The binder, an antibody Fv, covers a patch of helices and connecting loops on a helix-turn-helix transcriptional regulator from Desulfobacter. This surface mixes acidic side chains with nonpolar ones and exposed backbone.

Target sequence: MSIKETLSVKLEKEYGPVTFGRALWAYRKGEEMTQTELAQALGISSSSLCDLEKGRTIPTVRRAAKIAKQLGQSEKMWVQLAVQDSFTDAGLNYRISVA

Starting design: VH: EVQLQESGPSLVKPSQTLSLTCSVTGDSVTSTDWSWIRKFPGNKLEYMGYISPSGSTYYHPSLKSRISITRDTSKNQHYLQLSSVTTEDTATYYCANHTGRYWGEGTLVTVSA VL: DIVLTQSPATLSVTPGDSVSLSCRASQSVYTQLHWYQQKSHESPRLLIKYASIRLSGIPSRFSGSGSGTDFTLSINSVETEDFGMYFCQQRYSLPWTFGGGTKLEIK

The two are predicted to dock like this:
């Protein structure tokens, strides 16, 4: 399964239930990395990565864009996930799109 | 334990189609991306393309008009076809998994009249 | 395409020496830079992924460092089995590209 291709297709189809953390987890699994290894590649602690993947921490727009760049992924898609997570966390039932 | 093995003709005439098979054991041909890479005389490596679990493909832009990567899930194999070959296509051809952790042994293909 | 320039092209050393191999990218690849070893008549062997992550089974004398455009593969106390070709690869932007290689040879 291509993690980059599959993730892109899924995210474009499912804005609602897909979170930033779930997308990050899916990327890591496809690259056959441990949490420690991905954290090292991103320059963050393993506990911070775990928090991001579990959704305990929602990244800022700036942090989401940086992570997308570091992973060679679409900034638009990853920023949209982070913003949507923030709205969901606030109890706001809006669908967010980045043009 | 994943193992990859290339097979196919070692000599191809100019203008013909080069066809290679990669046989996969220890993993499914639909579990990840499967790649083709070639190494030219003089140690230049070129990433040629991949086929994804969904069957979607990526091809190097310089090869896009001549390359085809396909698969047969019942045989657990994926294939490289390169049409209209010239002597500049002489290289050792490798198949590999997505991460580059596992490579086949490589097969030298010589394009010569 | 992102061009990777490896230097030196050839590095002649005595076993026991410590060495550094350079890979420079024409634009930032962040940490998406990987190192392969290829000995004569063998397939490439992935040593380091994501600039600094050593794969399981790779001797601890191999280490990688760098980010952005400048990357280094270091080998502390070269052993006789380490001689061969070393290639860097970027996987940041398609098409993924390789460097021209550094040949590590016995002096």
């Amino acid at each position: 399964m291509s993690i980059k291709e599959t993730l892109s297709v899924k995210l474009e189809k499912e804005y609602g239930p897909v979170t930033f953390g779930r997308a990050l987890w899916a990327y890591r699994k496809g690259e056959e990395m441990t949490q420690t290894e991905l954290a090292q590649a991103l320059g963050i602690s393993s506990s911070s990565l775990c928090d991001l993947e579990k959704g305990r921490t929602i990244p800022t727009v700036r942090r989401a864009a940086k992570i997308a760049k570091q992973l060679g992924q679409s900034e638009k898609m990853w920023v949209q996930l982070a913003v949507q997570d923030s709205f969901t966390d606030a109890g706001l039932n809006y669908r967010i799109s980045v043009a | 334990e994943v193992q990859l093995q290339e097979s196919g003709p070692s000599l191809v005439k100019p203008s013909q189609t080069l066809s290679l098979t990669c046989s996969v054991t220890g993993d499914s041909v639909t579990s990840t991306d499967w790649s083709w890479i070639r190494k030219f005389p003089g140690n230049k490596l070129e990433y040629m393309g991949y086929i994804s679990p969904s069957g979607s493909t990526y091809y190097h832009p310089s090869l896009k008009s001549r390359i085809s990567i396909t698969r047969d899930t019942s045989k657990n194999q994926h294939y490289l076809q390169l049409s209209s070959v010239t002597t500049e296509d002489t290289a050792t051809y490798y198949c590999a998994n997505h991460t580059g952790r596992y490579w086949g042994e490589g097969t030298l293909v010589t394009v010569s009249a | 395409d992102i061009v990777l320039t490896q230097s030196p092209a050839t590095l002649s050393v005595t076993p026991g020496d410590s060495v550094s191999l350079s890979c420079r990218a024409s634009q930032s690849v962040y940490t998406q830079l990987h190192w392969y070893q290829q000995k004569s008549h063998e397939s490439p062997r992935l040593l380091i992924k994501y600039a600094s992550i050593r794969l399981s089974g790779i001797p601890s004398r191999f280490s990688g460092s760098g980010s952005g455009t400048d990357f280094t593969l270091s080998i502390n106390s070269v052993e006789t089995e380490d001689f061969g070709m070393y290639f860097c690869q970027q996987r940041y932007s398609l098409p993924w590209t390789f460097g021209g290689g550094t040949k590590l040879e016995i002096k």

Binder residues are marked VH or VL and numbered sequentially along each chain; unmarked residues belong to the target. All structures and binding outcomes here are computed, not measured. Each step is compared with the baseline, the best design up to that point.

## Step 1: VH Ser52

What does tryptophan do in place of VH Ser52, which hydrogen-bonds to Glu5 from CDR-H2?

Prediction: The modelled interaction gets much weaker, and no reliable pose emerges. The bulky ring may not fit where the small hydroxyl sits.

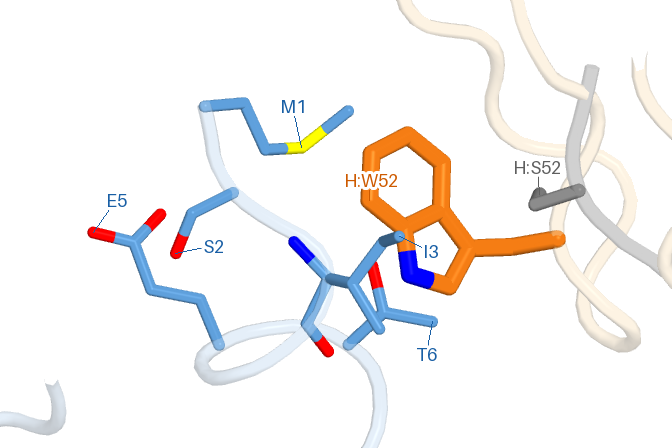
Tryptophan (new, orange) in place of VH Ser52 (old, gray), with target residues including Ile3, Glu5 and Thr6 in blue. Throughout, dashed lines are the polar contacts of just the one model drawn; the discussion ignores those that don't recur across predictions.

## Step 2: VL Tyr50

In CDR-L2, VL Tyr50 hydrogen-bonds to Tyr27 and Glu31 and rests against Met33 and Ala41. How does tryptophan fare here?

Prediction: Computed binding goes up, and this becomes the baseline. Tryptophan lies against Tyr27, Met33 and Ala41, the pose shifts, and VL Tyr92 gains a hydrogen bond to the Lys69 backbone. Broader nonpolar contact probably helps outweigh the lost tyrosine bonds.

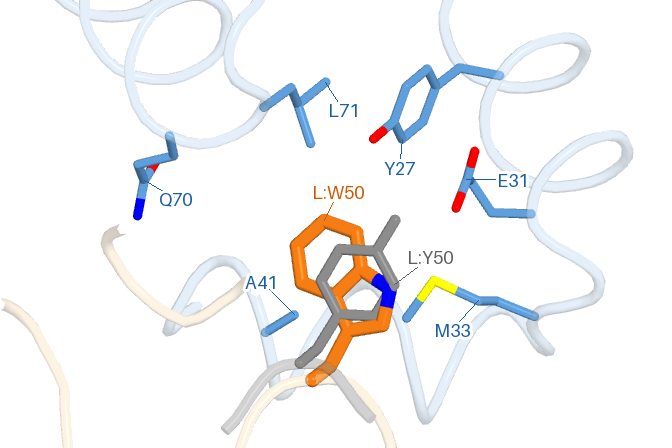
Tryptophan in place of VL Tyr50, with Tyr27, Glu31, Met33 and Ala41.

## Step 3: VL Lys49

The framework residue VL Lys49 forms a salt bridge with Glu37 and a hydrogen bond to the Glu32 backbone. What follows from glycine in its place?

Prediction: A large predicted loss. Glycine makes no lasting contact, and VL Tyr30, VL Trp50 and VL Tyr92 lose contacts too, although VH Arg101 picks up the Glu32 backbone. The lysine seems to anchor the surrounding interface.

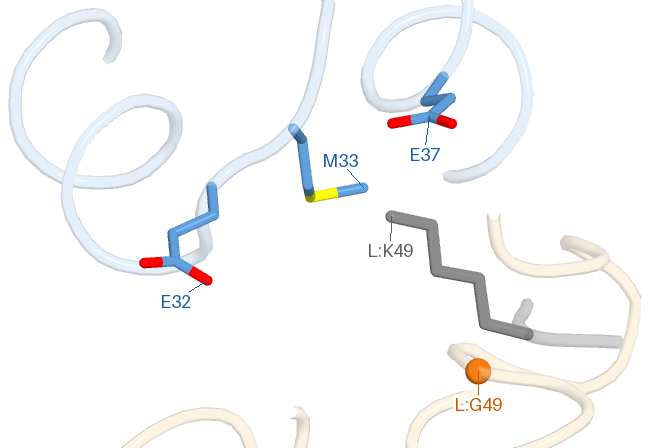
Glycine in place of VL Lys49, with Glu32, Met33 and Glu37.

## Step 4: VL Tyr92

What about leucine in place of VL Tyr92, a CDR-L3 residue that bonds to the Lys69 backbone and touches Leu71 and Gly72?

Prediction: Predicted binding is essentially unchanged, so tyrosine stays. Leucine keeps only the Gly72 contact, suggesting that the hydrogen bond is dispensable.

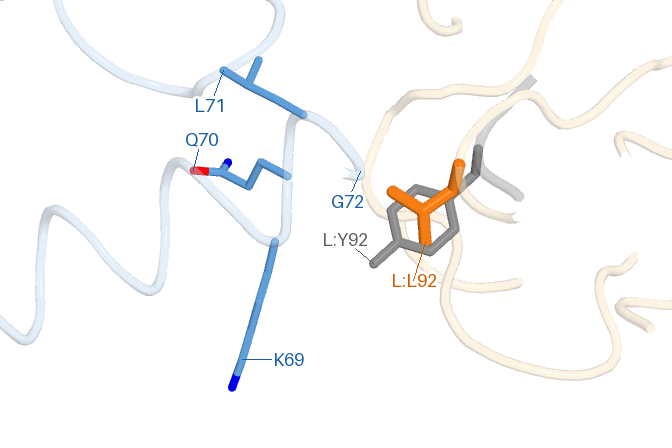
Leucine in place of VL Tyr92, with Lys69, Leu71 and Gly72.

## Step 5: VH Ser54

VH Ser54, in CDR-H2, only grazes Glu5 in the baseline. How does valine compare?

Prediction: It is inferior by the score. Valine also just brushes Glu5, and the pose shifts; the contacts offer no clear explanation.

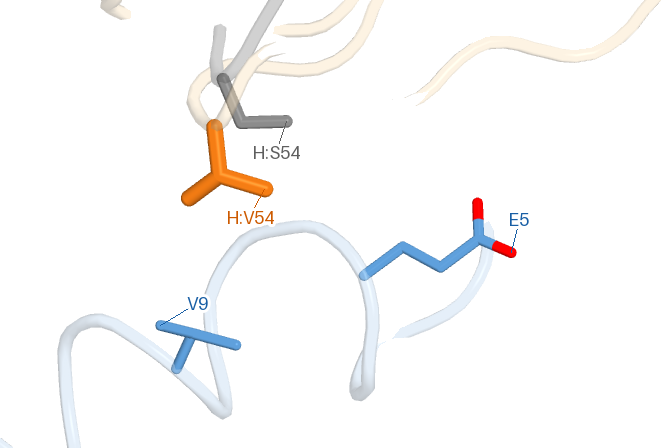
Valine in place of VH Ser54, with Glu5 and Val9.

## Step 6: VL Ile53

VL Ile53 leans on Glu37 from CDR-L2. What happens with arginine in its place?

Prediction: Computed binding goes down sharply, leaving no dependable pose. Despite the acidic neighbour, a positive charge seems unsuitable, perhaps because VL Lys49 already pairs with Glu37.

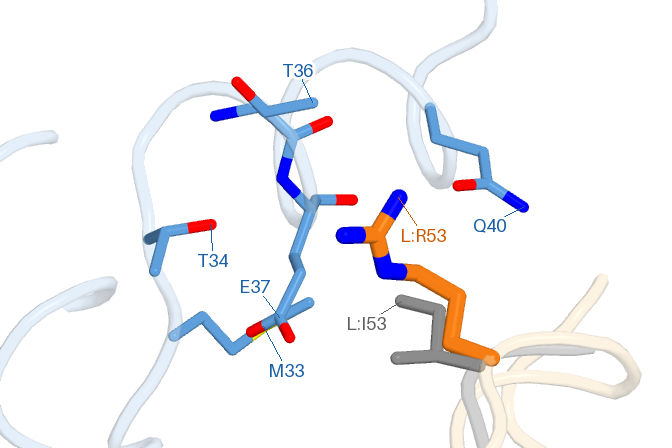
Arginine in place of VL Ile53, overlaid on the earlier pose, with Met33, Glu37 and Gln40.

## Step 7: VH Arg101

What is the effect of histidine in place of VH Arg101, which lightly touches Glu32 from CDR-H3?

Prediction: Predicted binding is reduced, even though histidine hydrogen-bonds to Glu32. Arginine's positive charge may be worth more near this acidic loop than the new bond.

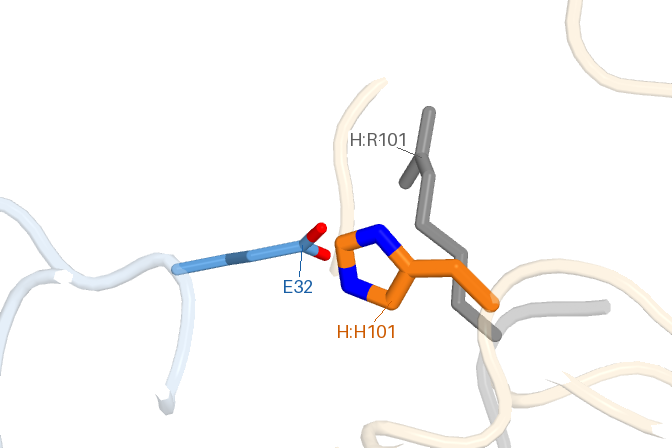
Histidine in place of VH Arg101, with Glu32.

## Step 8: VL Tyr92

How does glutamate do in place of VL Tyr92, with its Lys69 backbone bond and its packing against Leu71 and Gly72?

Prediction: The design is far inferior by the score and cannot be placed with confidence. A carboxylate is probably a poor partner for backbone carbonyls and nonpolar surface.

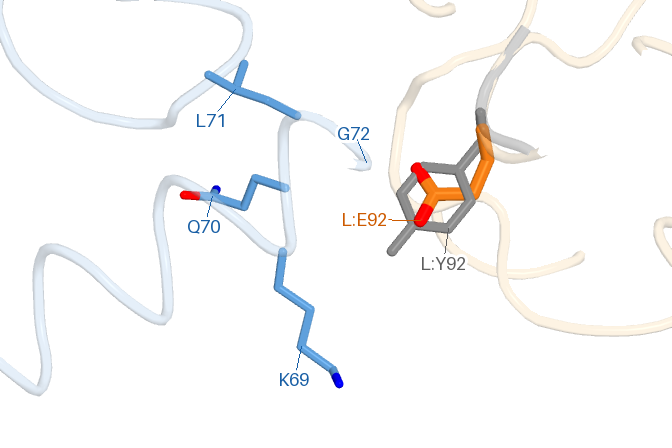
Glutamate in place of VL Tyr92, overlaid on the earlier pose, with Lys69, Leu71 and Gly72.

## Step 9: VL Tyr92

And tryptophan in place of VL Tyr92, which meets the Lys69 backbone, Leu71 and Gly72?

Prediction: The modelled interaction gets weaker. Tryptophan keeps the backbone bond and the Gly72 contact but loses Leu71. Leucine loses Leu71 without penalty, so the ring's bulk is the likelier cause.

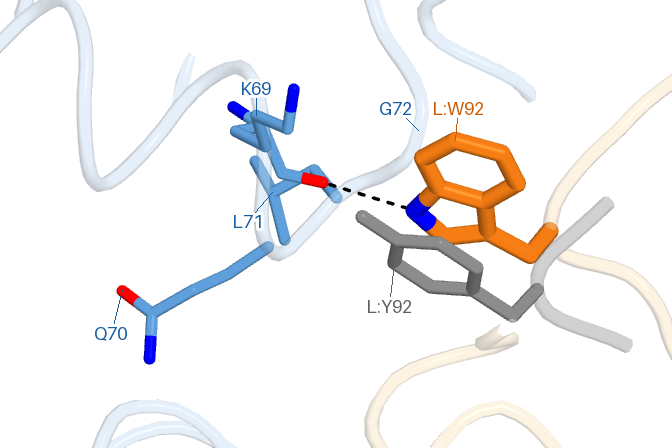
Tryptophan in place of VL Tyr92, with Lys69, Leu71 and Gly72.

## Step 10: VL Ile53

What comes of phenylalanine in place of VL Ile53, whose contact is Glu37?

Prediction: A predicted gain, and the replacement joins VL Trp50 in the baseline. The ring spreads across Met33, Glu37 and Gln40, while VL Ser52 loses its hydrogen bond to Gln40. Wider, uncharged packing appears to more than compensate.

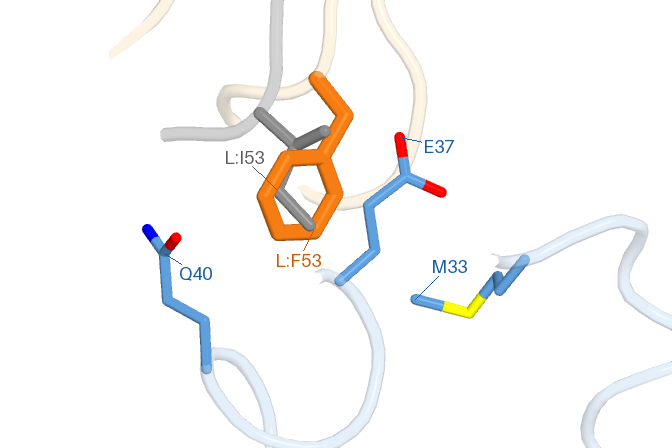
Phenylalanine in place of VL Ile53, with Met33, Glu37 and Gln40.

## Step 11: VH Ser52

VH Ser52 now makes only glancing contact with Lys10. How does tryptophan in its place fare in this setting?

Prediction: Predicted binding is greatly reduced. The ring does settle against Lys10, so the contacts leave the loss unexplained, though as in step 1 its size may be the problem.

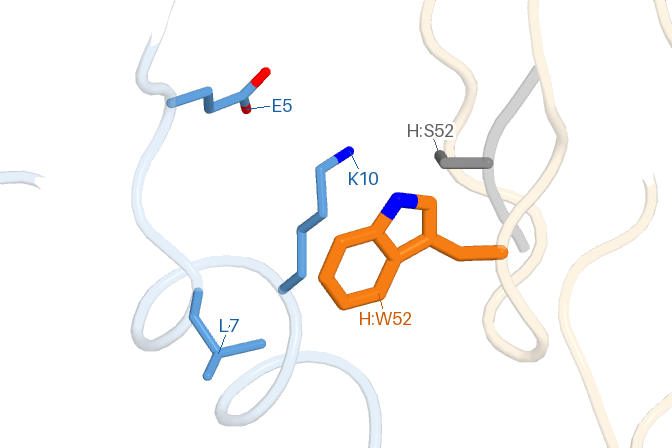
Tryptophan in place of VH Ser52, with Glu5, Leu7 and Lys10.

## Step 12: VL Tyr92

VL Tyr92 bonds to the Lys69 backbone and lies against Lys69, Leu71 and Gly72. What does aspartate do there?

Prediction: Computed binding goes down steeply, with no trustworthy pose. Together with glutamate, this suggests that the site rejects negative charge, even with Lys69 nearby.

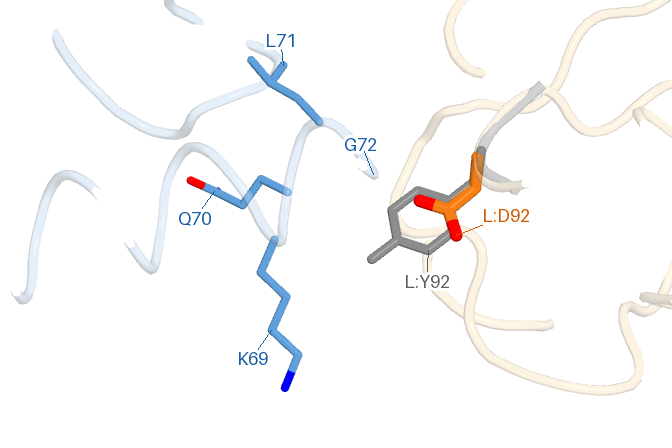
Aspartate in place of VL Tyr92, overlaid on the earlier pose, with Lys69, Leu71 and Gly72.

## Step 13: VL Tyr30

In CDR-L1, VL Tyr30 rests on Lys69 and Gln70. What about phenylalanine in its place?

Prediction: The modelled interaction holds about level, and tyrosine is kept. Phenylalanine touches the same residues, so the hydroxyl seems to add little.

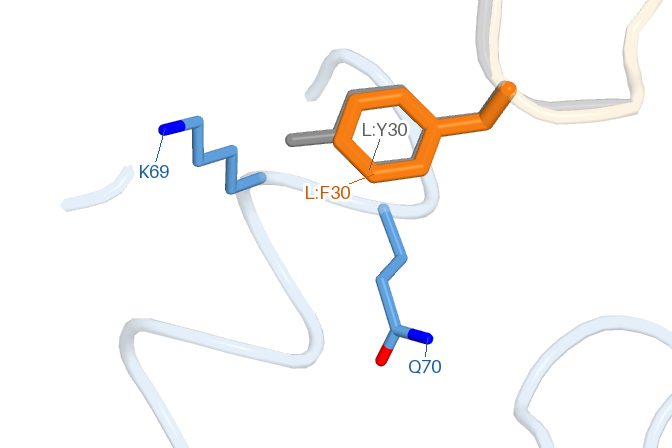
Phenylalanine in place of VL Tyr30, with Lys69 and Gln70.

## Step 14: VL Lys49

What happens with isoleucine in place of VL Lys49, the partner of Glu37 and the Glu32 backbone?

Prediction: The predicted loss is large, and the pose becomes uncertain. Like glycine, isoleucine can form neither side-chain bond, which points to the charged tip of lysine as the important part.

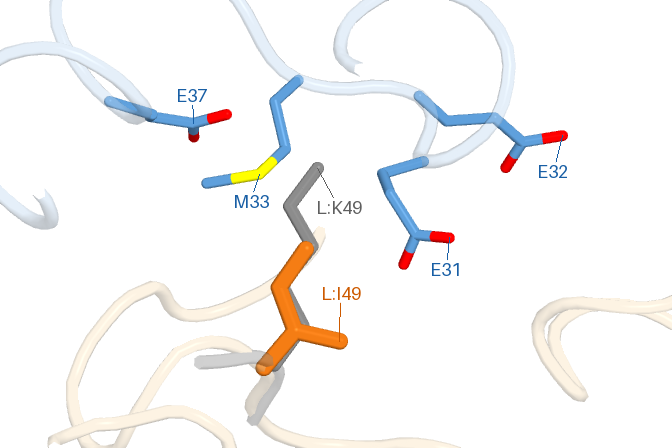
Isoleucine in place of VL Lys49, overlaid on the earlier pose, with Glu32, Met33 and Glu37.

## Step 15: VH His98

VH His98 hydrogen-bonds to Glu31 from CDR-H3. How does arginine compare?

Prediction: It is superior by the score and is carried into the baseline. Arginine forms a salt bridge with Glu31, and VL Trp50 gains a hydrogen bond to the same glutamate. A full positive charge likely suits this carboxylate better than a mostly neutral histidine.

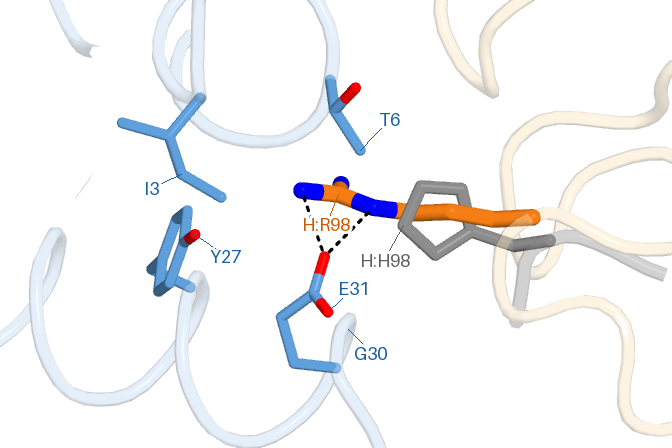
Arginine in place of VH His98, with Tyr27, Gly30 and Glu31.

## Step 16: VL Leu55

What does valine do in place of VL Leu55, a CDR-L2 residue with no stable target contact?

Prediction: Computed binding stays about the same, and leucine remains. Valine does not engage the target either, which probably explains the indifference.

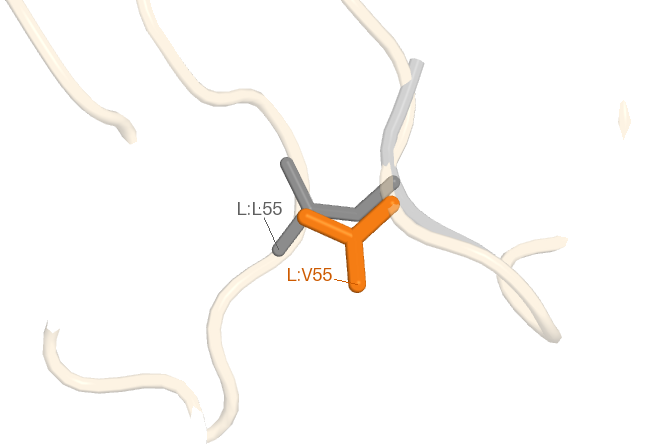
Valine in place of VL Leu55, with no target residue close enough to draw.

## Step 17: VL Gln32

From CDR-L1, VL Gln32 hydrogen-bonds to the Leu71 backbone. How does the shorter asparagine fare?

Prediction: Predicted binding is more or less unchanged, and the baseline stands. Asparagine only skims Tyr27 and Leu71, so the lost bond apparently contributes little.

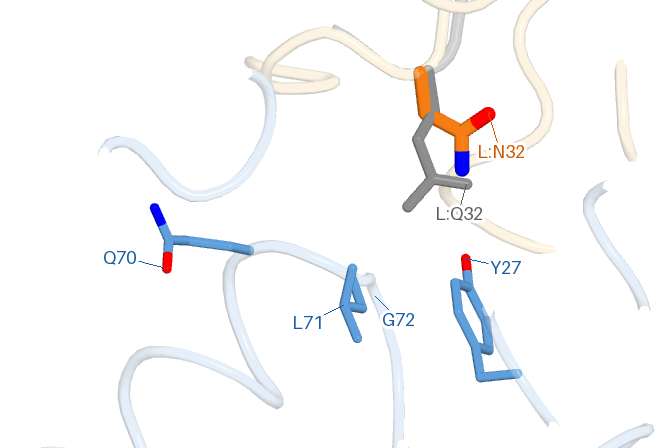
Asparagine in place of VL Gln32, with Tyr27 and Leu71.

## Step 18: VL Trp50

VL Trp50 lies against Tyr27, Glu31, Met33 and Ala41 and hydrogen-bonds to Glu31. What follows from the original tyrosine in its place?

Prediction: The modelled interaction gets far weaker. Tyrosine keeps Glu31 and Met33 but loses Tyr27 and Ala41. VL Phe53 also loses Met33, while VL Gln32 gains a bond to the Gln70 backbone. As in step 2, the larger ring seems to fill this site better.

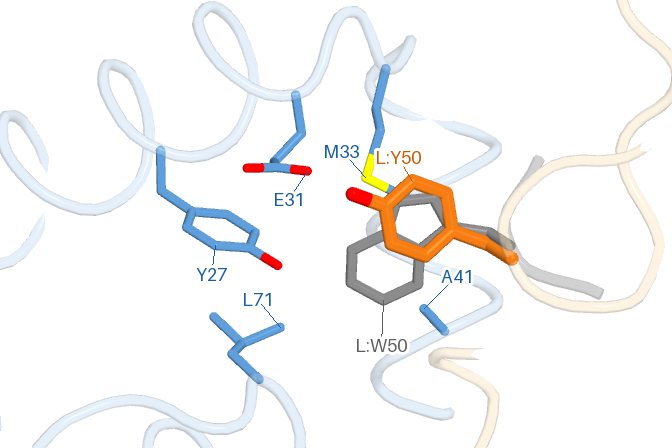
Tyrosine in place of VL Trp50, with Tyr27, Glu31, Met33 and Ala41.

## What the target asks of a binder

The best design comes from step 15 and carries VL Trp50, VL Phe53 and VH Arg98. Its predicted binding is greatly improved over the start, and its modelled interface is confident.

Final design: VH: EVQLQESGPSLVKPSQTLSLTCSVTGDSVTSTDWSWIRKFPGNKLEYMGYISPSGSTYYHPSLKSRISITRDTSKNQHYLQLSSVTTEDTATYYCANRTGRYWGEGTLVTVSA VL: DIVLTQSPATLSVTPGDSVSLSCRASQSVYTQLHWYQQKSHESPRLLIKWASFRLSGIPSRFSGSGSGTDFTLSINSVETEDFGMYFCQQRYSLPWTFGGGTKLEIK

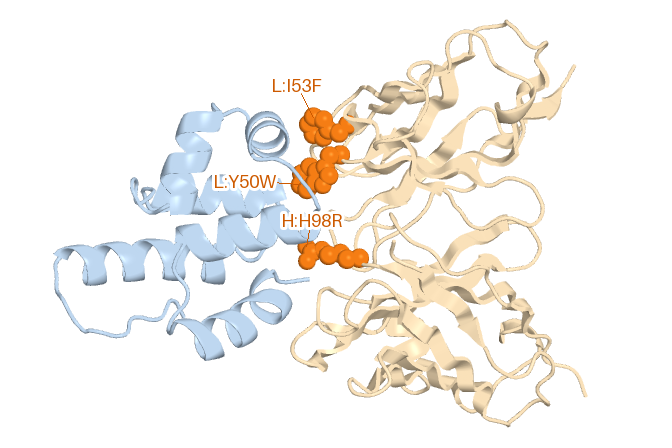
The final complex, with the target pale blue, the binder pale orange and the side chains that differ from the start as orange spheres.

The predictions favor well-placed positive charge against the target's glutamates: VL Lys49 for Glu37 and the Glu32 backbone, VH Arg98 for Glu31, and VH Arg101 near Glu32. VL Arg91 also pairs with Glu31, and VH Thr99 bonds to Glu32, though neither is tested here.

They also favor aromatic rings around Met33, with tryptophan at VL 50 reaching Tyr27 and Ala41, and phenylalanine at VL 53 reaching Glu37 and Gln40. The stretch from Lys69 to Gly72 is more forgiving, accepting tyrosine or leucine at VL 92, tyrosine or phenylalanine at VL 30, and glutamine or asparagine at VL 32.

By the same predictions, the things to avoid are losing VL Lys49 or VL Trp50, acids or tryptophan at VL 92, arginine at VL 53, histidine at VH 101, tryptophan at VH 52 and valine at VH 54.